The binder covers a largely hydrophobic surface on pulmonary surfactant-associated protein A-like isoform X2 from Anura, where strand residues lie alongside helices and a few polar side chains. The sequence used may represent a single domain of the protein.

Target sequence: MLVTNKSDLPIATNHSLGFIFLHSSALTFSKSAAAAGNKIYISQGVTANYNDAINTCARAGGQLPIPLNEDENNAVKKTVNQYNFFAYLGVNDLQDEGTFRYLSGEKIKFSIWYDNQPDNSKLNEDCVEMYGDGKWNDQNCDEKRLIICEFIL

The starting design is a 64-residue minibinder with two helices: EPIKLSREEAQELLIIFIFARMEFQSTLDEDYEETGNEEIYEEASERFTEIAKKFLKFLKENIQ

Predicted complex (target, then binder):
Amino acid sequence: MLVTNKSDLPIATNHSLGFIFLHSSALTFSKSAAAAGNKIYISQGVTANYNDAINTCARAGGQLPIPLNEDENNAVKKTVNQYNFFAYLGVNDLQDEGTFRYLSGEKIKFSIWYDNQPDNSKLNEDCVEMYGDGKWNDQNCDEKRLIICEFIL
Amino acid sequence: EPIKLSREEAQELLIIFIFARMEFQSTLDEDYEETGNEEIYEEASERFTEIAKKFLKFLKENIQ
């Protein structure tokens, strides 16, 4: 290996960098997880449109968050606040405008909408996002939002 | 003999696995953008999806 200035590290330092990288990544990842009951919410801080967010979570063996009660909603909110960015939920009215459903197709039973939401005055706002206060809003599915994935453990 | 984990240990293992899985997917996405090799992309993505599902099942079944 050609040695240059401070941009080239010795072999021993390279081992240390690998260790440091793993430590930093694990610490960041651990801080980005929250739990409620048997559900775990994990994010890397990446944003995507709705379909890409769905696929990302599905490939990991999970799904977008489906909060069924306040405790679950608060756990997702913790992750939203960790990244300070709105996040998609596994809820939309793509099948029937105005009828919000989980990704399973079942009508939602729990919700905590932001003031006067959802309203039916805007077409193409079929995807549900969570604000930093944990309240829900309908949003255009093409917008890039934080990916949070839900796993049942 | 079955391996038994505390819930906290299973949670930590799952977090580590998901982080690594997402980094691997990012690498596959970059390779696809560079090469256009859909067959490698789809095969690797499917294999790791299957592994993720098996690992989650393994963790669930081995919590104390």
């Amino acid at each position: 290996m050609l040695v240059t200035n401070k941009s080239d590290l010795p072999i021993a330092t390279n081992h240390s960098l690998g260790f440091i990288f793993l430590h930093s990544s694990a610490l960041t990842f651990s801080k980005s997880a929250a739990a409620a009951g048997n559900k775990i919410y994990i994010s890397q801080g990446v944003t995507a449109n709705y379909n890409d967010a769905i696929n990302t979570c599905a490939r990991a063996g999970g799904q977008l968050p489906i909060p069924l009660n306040e405790d679950e909603n608060n756990a997702v909110k913790k992750t939203v606040n960790q990244y300070n960015f709105f996040a998609y939920l596994g809820v939309n009215d793509l099948q029937d405008e105005g009828t919000f459903r989980y990704l399973s197709g079942e009508k939602i039973k729990f919700s905590i909408w932001y003031d006067n939401q959802p309203d039916n005055s805007k077409l193409n706002e079929d995807c549900v996002e969570m604000y930093g206060d944990g309240k829900w809003n309908d949003q255009n599915c093409d917008e890039k939002r934080l990916i949070i994935c839900e796993f049942i453990l | 003999e079955p391996i038994k984990l505390s819930r906290e240990e299973a949670q930590e293992l799952l977090i580590i696995f998901i982080f690594a899985r997402m980094e691997f997917q990012s690498t596959l996405d970059e390779d696809y953008e560079e090469t256009g090799n859909e067959e490698i992309y789809e095969e690797a993505s499917e294999r790791f999806t299957e592994i993720a599902k098996k690992f989650l099942k393994f963790l669930k079944e081995n919590i104390q």

All structures and all gains or losses in binding described here come from computation, not experiment.

At the start, the binder's first helix lays L14, I15, I18 and F19 across a patch that includes target F29, I42, F151 and L153. Its second helix reaches target R59 and A60 and the end of the target chain. This design is the current lead until a variant ranks better, and each trial is built on and compared with the current lead.

Trial 1 combines F19I, R21D and Q25D in the first helix, and the predicted effect is negative. The smaller I19 keeps target F29 but loses target Q44. D21 only grazes target A60, and D25 gives up most of the glutamine's contact with target R59. Lost packing may outweigh any attraction between the aspartates and that arginine, though the swaps cannot be judged separately.

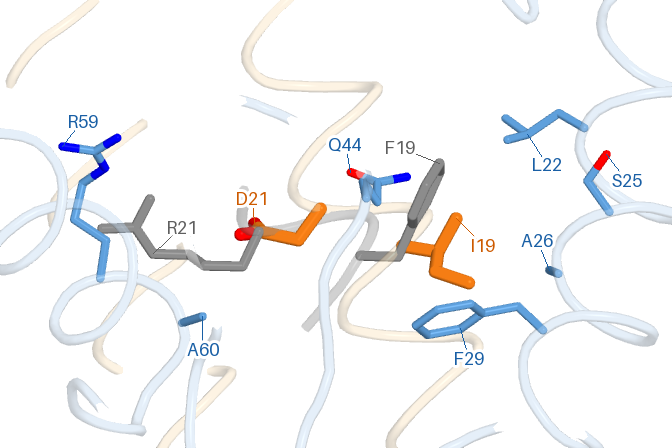
F19I and R21D near target F29, Q44, R59 and A60, with old side chains in gray, new ones in orange and target residues in blue. Throughout, dashed lines are the polar contacts of just the one model drawn; a bond that most other predictions lack is treated as absent in the text.

Trial 2 makes the single swap R21H, and predicted affinity increases greatly. The old arginine, on the first helix, scarcely reaches target R59. Histidine hydrogen bonds to that residue's backbone and rests against both it and target A60. A compact, mostly neutral ring probably suits this spot better than a long cation beside another arginine. R21H is carried forward.

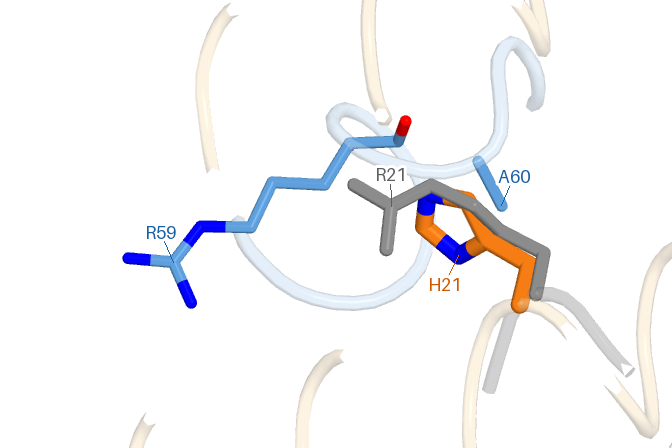
R21H beside target R59 and A60.

In trial 3, Q11I leaves predicted affinity about the same. On the first helix, glutamine touches target I40 and L153, whereas isoleucine keeps only I40. Binder M22 also picks up target T56. Extra hydrophobicity at position 11 seems to offer little, and the swap is not kept.

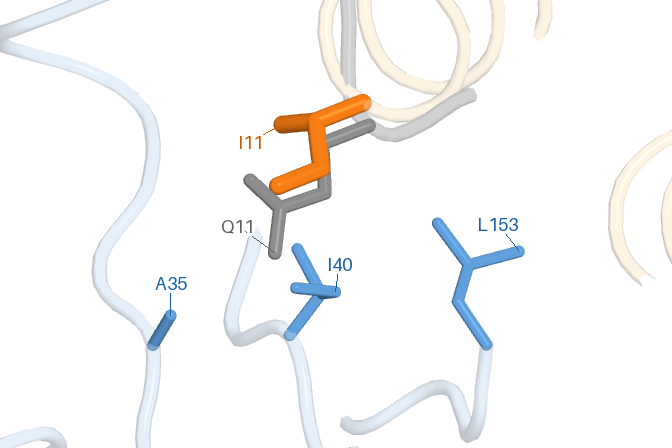
Q11I with target A35, I40 and L153.

Trial 4 brings together E23Q, Y41R and T49A and ranks worse. Binder position 23 stays at the fringe of target Q44. On the second helix, R41 loses the tyrosine's faint contact with target R59, while A49 still touches R59 but has no hydroxyl to bond to its backbone. That missing bond, or a new positive charge near the arginine, could account for the result.

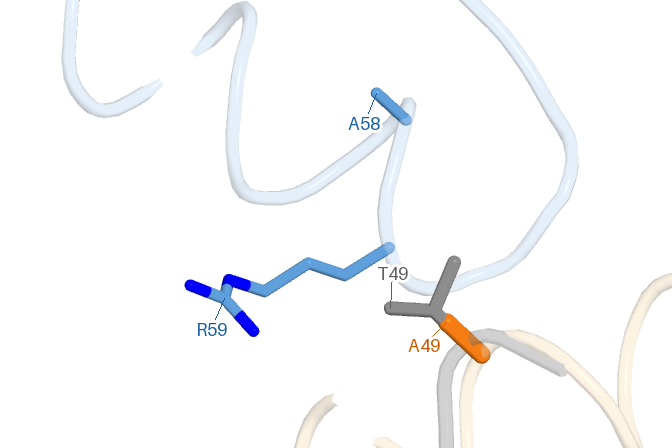
T49A next to target A58 and R59.

Trial 5, A44Q with F48M, is computed to be favorable. Both sit on the second helix. Binder position 44 has no lasting target contact before or after, and M48 drops the phenylalanine's marginal contact with target R59. Elsewhere, binder E12 gains target F29, but the contacts do not clearly explain the improvement. Both swaps join R21H in the current lead.

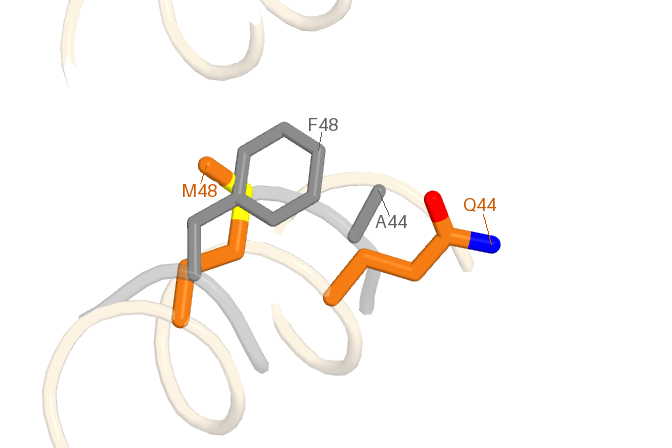
F48M and A44Q on the binder, with no target residue near enough to draw.

Trial 6 introduces Q11M, E23D and Q25H, and the predicted effect is neutral. M11 retains target I40 and L153, D23 meets target G18, and H25 adds a hydrogen bond to target R59. Meanwhile, that arginine loses its salt bridge with binder D29 and its hydrogen bond with binder Y41. The gains and losses may cancel, and the current lead stays.

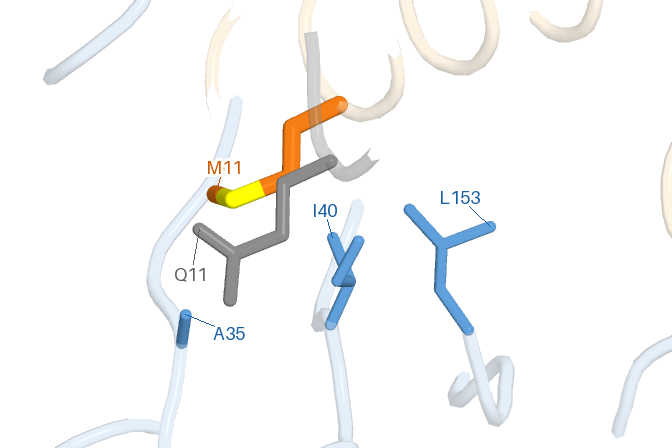
Q11M with target A35, I40 and L153.

With I18S, E23D and I63E, trial 7 ranks far worse. In the current lead, binder I18 lies against target I42 and F151, and binder I63, in a loop, touches target L153. The variant cannot be placed reliably on the target, so its contacts are unknown. Making two hydrophobic contact residues polar is a plausible cause.

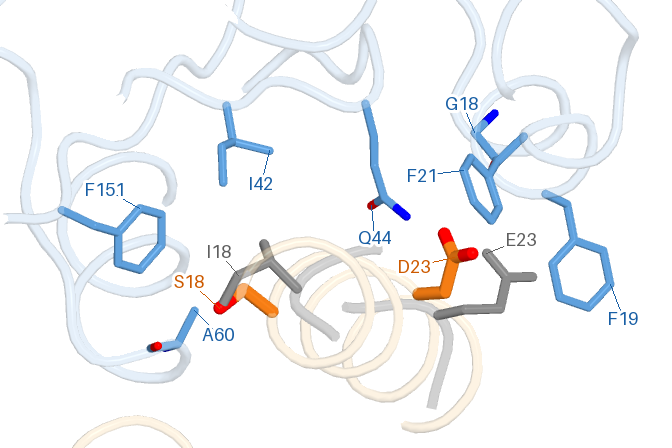
I18S and E23D, with the variant laid onto the earlier design's pose, near target F19, I42, Q44 and F151.

Trial 8 pairs L14Y with E23D and is expected to reduce affinity sharply. Binder L14 nestles among target I42, F151 and L153. Tyrosine loses I42 and hydrogen bonds to the backbone of target A60, while D23 bonds to target Q44. Binder E12, F19 and I63 lose contact with target F29, S43 and L153, respectively. The new hydrogen bonds apparently fail to repay the disturbed packing.

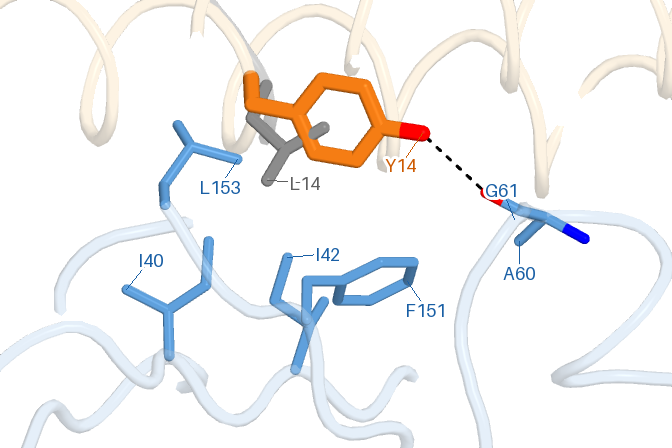
L14Y among target I42, A60, F151 and L153.

Trial 9 applies E12K, E23D and L56Y, with a strongly negative predicted effect. K12 leaves target F29, and D23 again bonds to target Q44. On the second helix, Y56 extends beyond the leucine's contact with target L153 to reach G61, F151 and I152, bonding to the I152 backbone. The ring may crowd its neighbors, since binder L14 loses target I42 and binder T49 loses its bond to target R59.

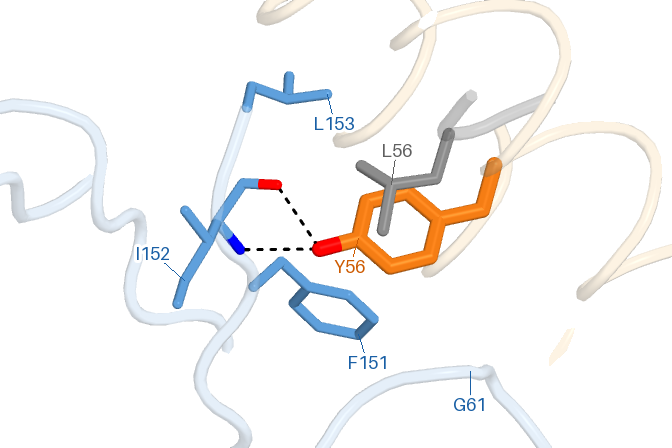
L56Y against target G61, F151, I152 and L153.

Trial 10 tests L14Y alone, and predicted affinity decreases steeply. Tyrosine again bonds to the backbone of target A60 and keeps target F151 and L153, but trades target I42 for I40. Binder E12 and F19 again lose target F29 and S43. This swap is therefore enough for a loss like that in trial 8, perhaps because the larger, more polar side chain fits poorly with the rest of the interface as it stands.

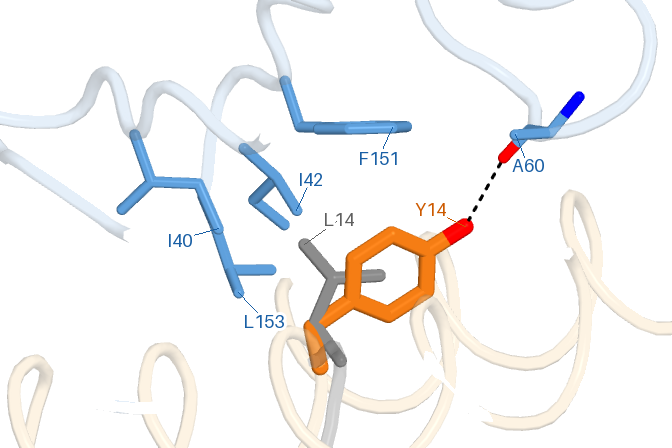
L14Y with target I40, I42, A60, F151 and L153.

Trial 11, comprising R7K, L14R and I18F, is computed to be highly unfavorable. The hydrogen bond from binder position 7 moves from the backbone of target L153 to that of G37. R14 bonds to the backbone of target A60 but abandons target I42 and L153. F18 spreads onto target S43, A60 and C149, yet binder D29 loses its salt bridge to target R59. Charge and added bulk on a hydrophobic patch are both possible causes.

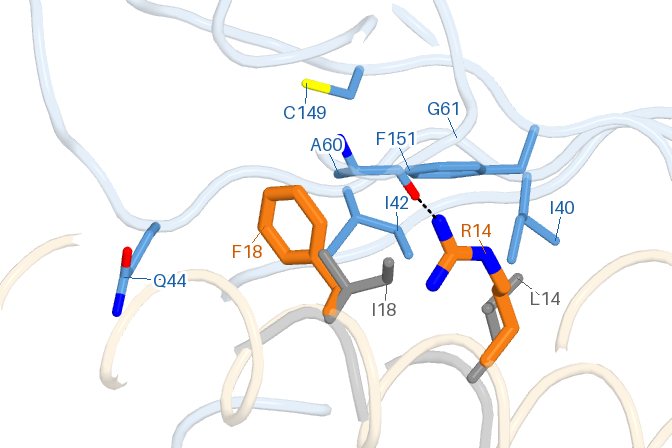
I18F and L14R near target I42, A60, C149 and F151.

Trial 12 makes the swaps E23L and A52L and ranks far worse. L23 loses the glutamate's slight contact with the target, and L52, on the second helix, touches target A60 just as alanine does. Binder T49 no longer lies against target R59, and binder F19 loses target S43. Leucine may be too large for the space at position 52, but no variant isolates it.

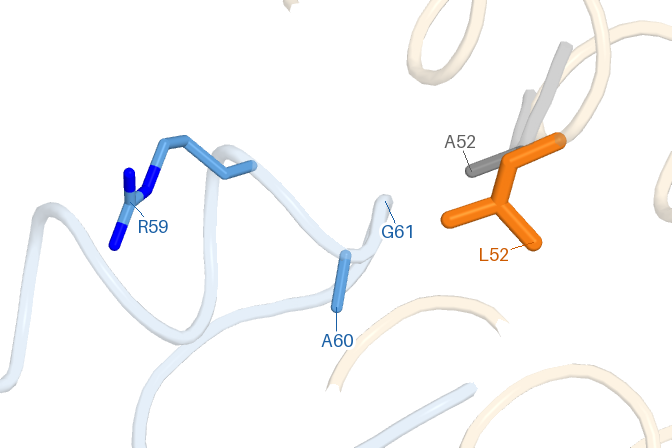
A52L beside target R59, A60 and G61.

For trial 13, E1M and A20I, predicted affinity is essentially unchanged. Neither the binder's first residue nor position 20 in its first helix engages the target steadily, before or after, which fits the flat result. Neither swap is kept.

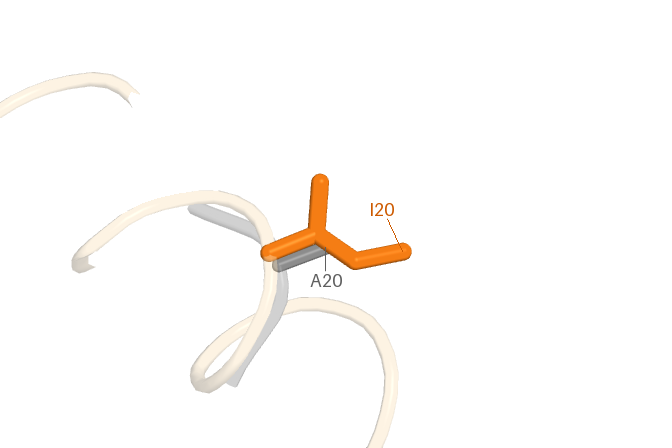
A20I on the binder, with no target residue close enough to show.

Trial 14 groups F19Q, K53Q and L56E and is expected to reduce affinity greatly. In the current lead, binder F19 spans target F21, S32, I42, S43 and Q44, whereas glutamine meets only target F29. Q53 loses a faint contact with target G61, and E56 merely brushes target L153 and nearby residues. The binder shifts, and its L14 leaves target I42 and F151. Removing hydrophobic side chains from both helices probably loosens the fit.

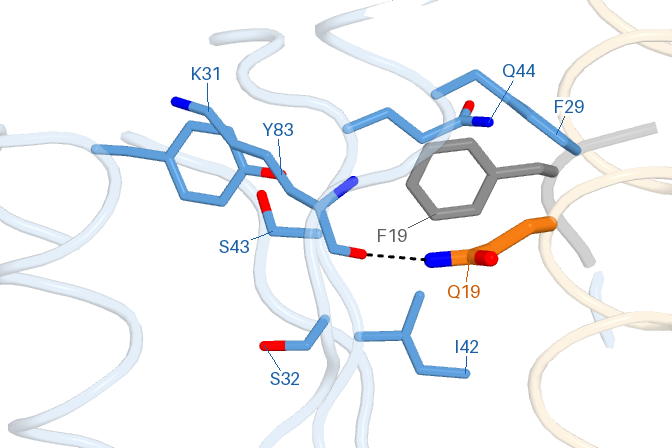
F19Q with target F29, S32, I42, S43 and Q44.

Trial 15, I15T with K60R, ranks about the same. On the first helix, T15 holds target F29 and I42 but lets go of A33 and I40. On the second, R60 reproduces the lysine's bond to the backbone of target I152 and its contact with target L153. New contacts from binder F19 to target F29 and binder H21 to target R59 may compensate for the smaller threonine. The current lead is unchanged.

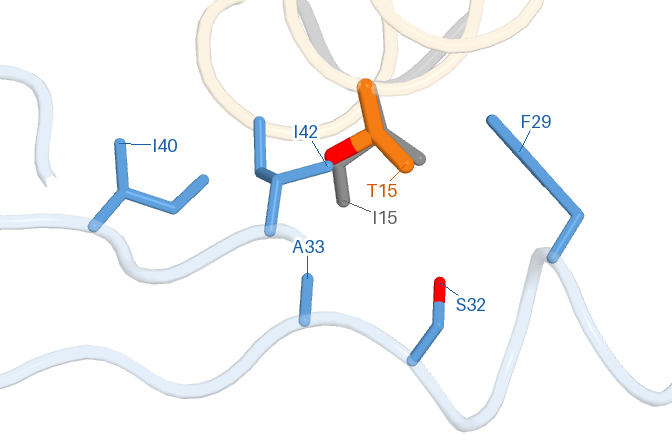
I15T near target F29, A33, I40 and I42.

In trial 16, the predicted effect of L14F, D29Q and L56F is strongly negative. F14 trades target I42 for I40, neutral Q29 cannot keep the salt bridge to target R59, and F56 moves from target L153 to G61. The binder changes position, and the backbone of its F19 loses a hydrogen bond to target Q44. The larger rings, the lost charge or both could be responsible.

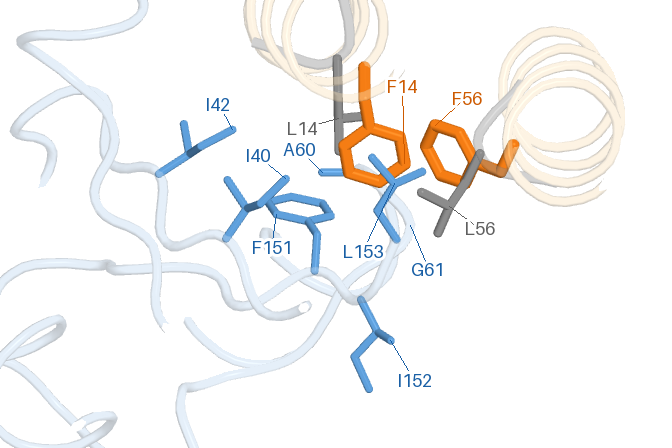
L14F and L56F among target I40, I42, G61, F151 and L153.

Trial 17 changes only T49W, and predicted affinity decreases sharply. Threonine bonds to the backbone of target R59. Tryptophan still lies against that arginine but bonds to the backbone of target A58 instead. The contact changes are modest for so large a loss, though the bulky indole may fit poorly between the binder's second helix and the target.

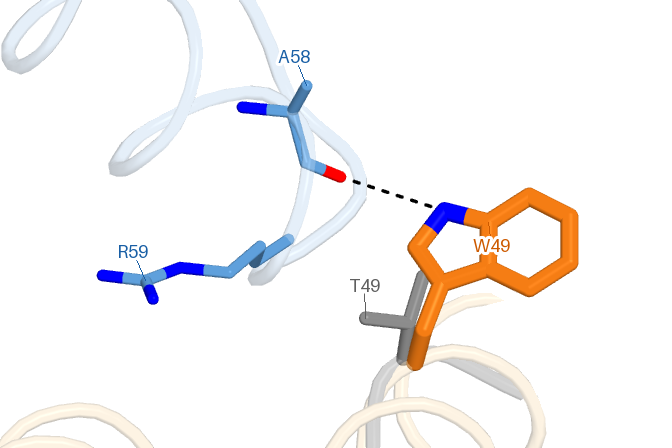
T49W by target A58 and R59, with the old binder laid onto the new pose.

Trial 18 takes I15T on its own and is computed to be neutral. Threonine keeps target F29 while losing A33, I40 and I42, and binder F19 and H21 make the same gains as in trial 15. Position 15 seems to tolerate a smaller branched side chain despite the isoleucine's broad reach. The swap is not carried forward.

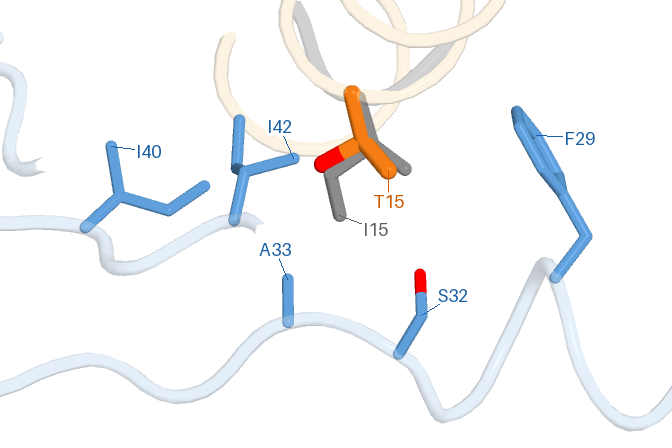
I15T with target F29, S32, A33, I40 and I42.

Trial 19 combines L14Y, E23D and Q25N and is expected to enhance affinity. The binder settles into a shifted position, where Y14 keeps only target L153. D23 touches target L22 and bonds to target Q44, and N25 adds a bond to the backbone of target R59. Binder M22 gains target I42 and A60, and binder R7 bonds to target N38. Only Q25N separates this variant from trial 8, so it accounts for the reversal in this background. The shorter amide may favor a placement that accommodates tyrosine, although its effect without the other swaps is untested. All three are kept.

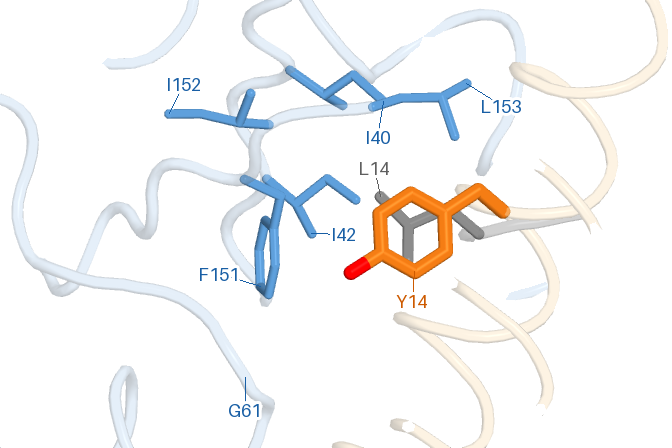
L14Y near target I40, I42, F151 and L153.

The design from trial 19 is the best overall and ranks far better than the start in the predictions. It carries L14Y, R21H, E23D, Q25N, A44Q and F48M, and its interface is modelled with confidence.

Final sequence: EPIKLSREEAQELYIIFIFAHMDFNSTLDEDYEETGNEEIYEEQSERMTEIAKKFLKFLKENIQ

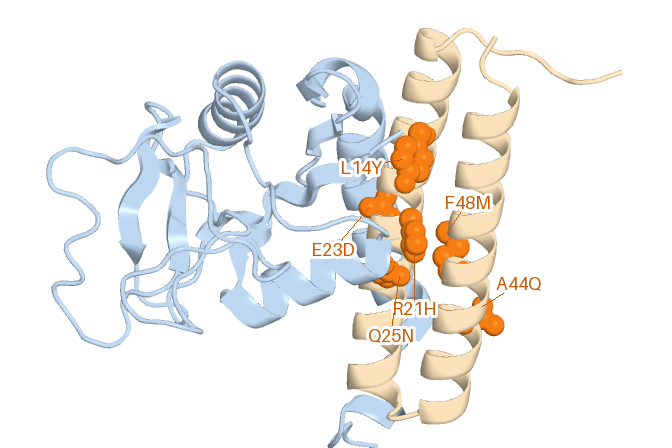
The whole final complex, with the target in pale blue, the binder in pale orange and side chains that differ from the start as orange spheres.

The predictions favor a binder that covers the target's nonpolar patch with a hydrophobic helix face. Binder I15, I18, F19 and M22 gather around target I42, with I18 and M22 also reaching target F151, and I16 and F19 covering target F29. Binder Y14, L56, L59 and K60 surround target L153, and binder R7 bonds to its backbone.

Around target R59, the predictions favor compact polar side chains that bond to the backbone. Histidine at binder position 21 has the clearest support, followed by asparagine at 25 in combination with Y14 and D23. Binder D29 and Y41 add a salt bridge and a hydrogen bond to the same arginine, while binder D23 bonds to target Q44. Binder positions 1, 11, 15, 20 and 60 accept the swaps tried with little predicted change.

Avoid tryptophan at binder position 49, and keep leucine at 14 unless tyrosine comes with D23 and N25. Combined swaps also argue, less directly, against polar replacements at binder positions 18, 19 and 56, added bulk at 52 and 56, and loss of the charge at 29. Several variants gain hydrogen bonds and still rank far worse, so each new bond needs to be weighed against the packing it displaces.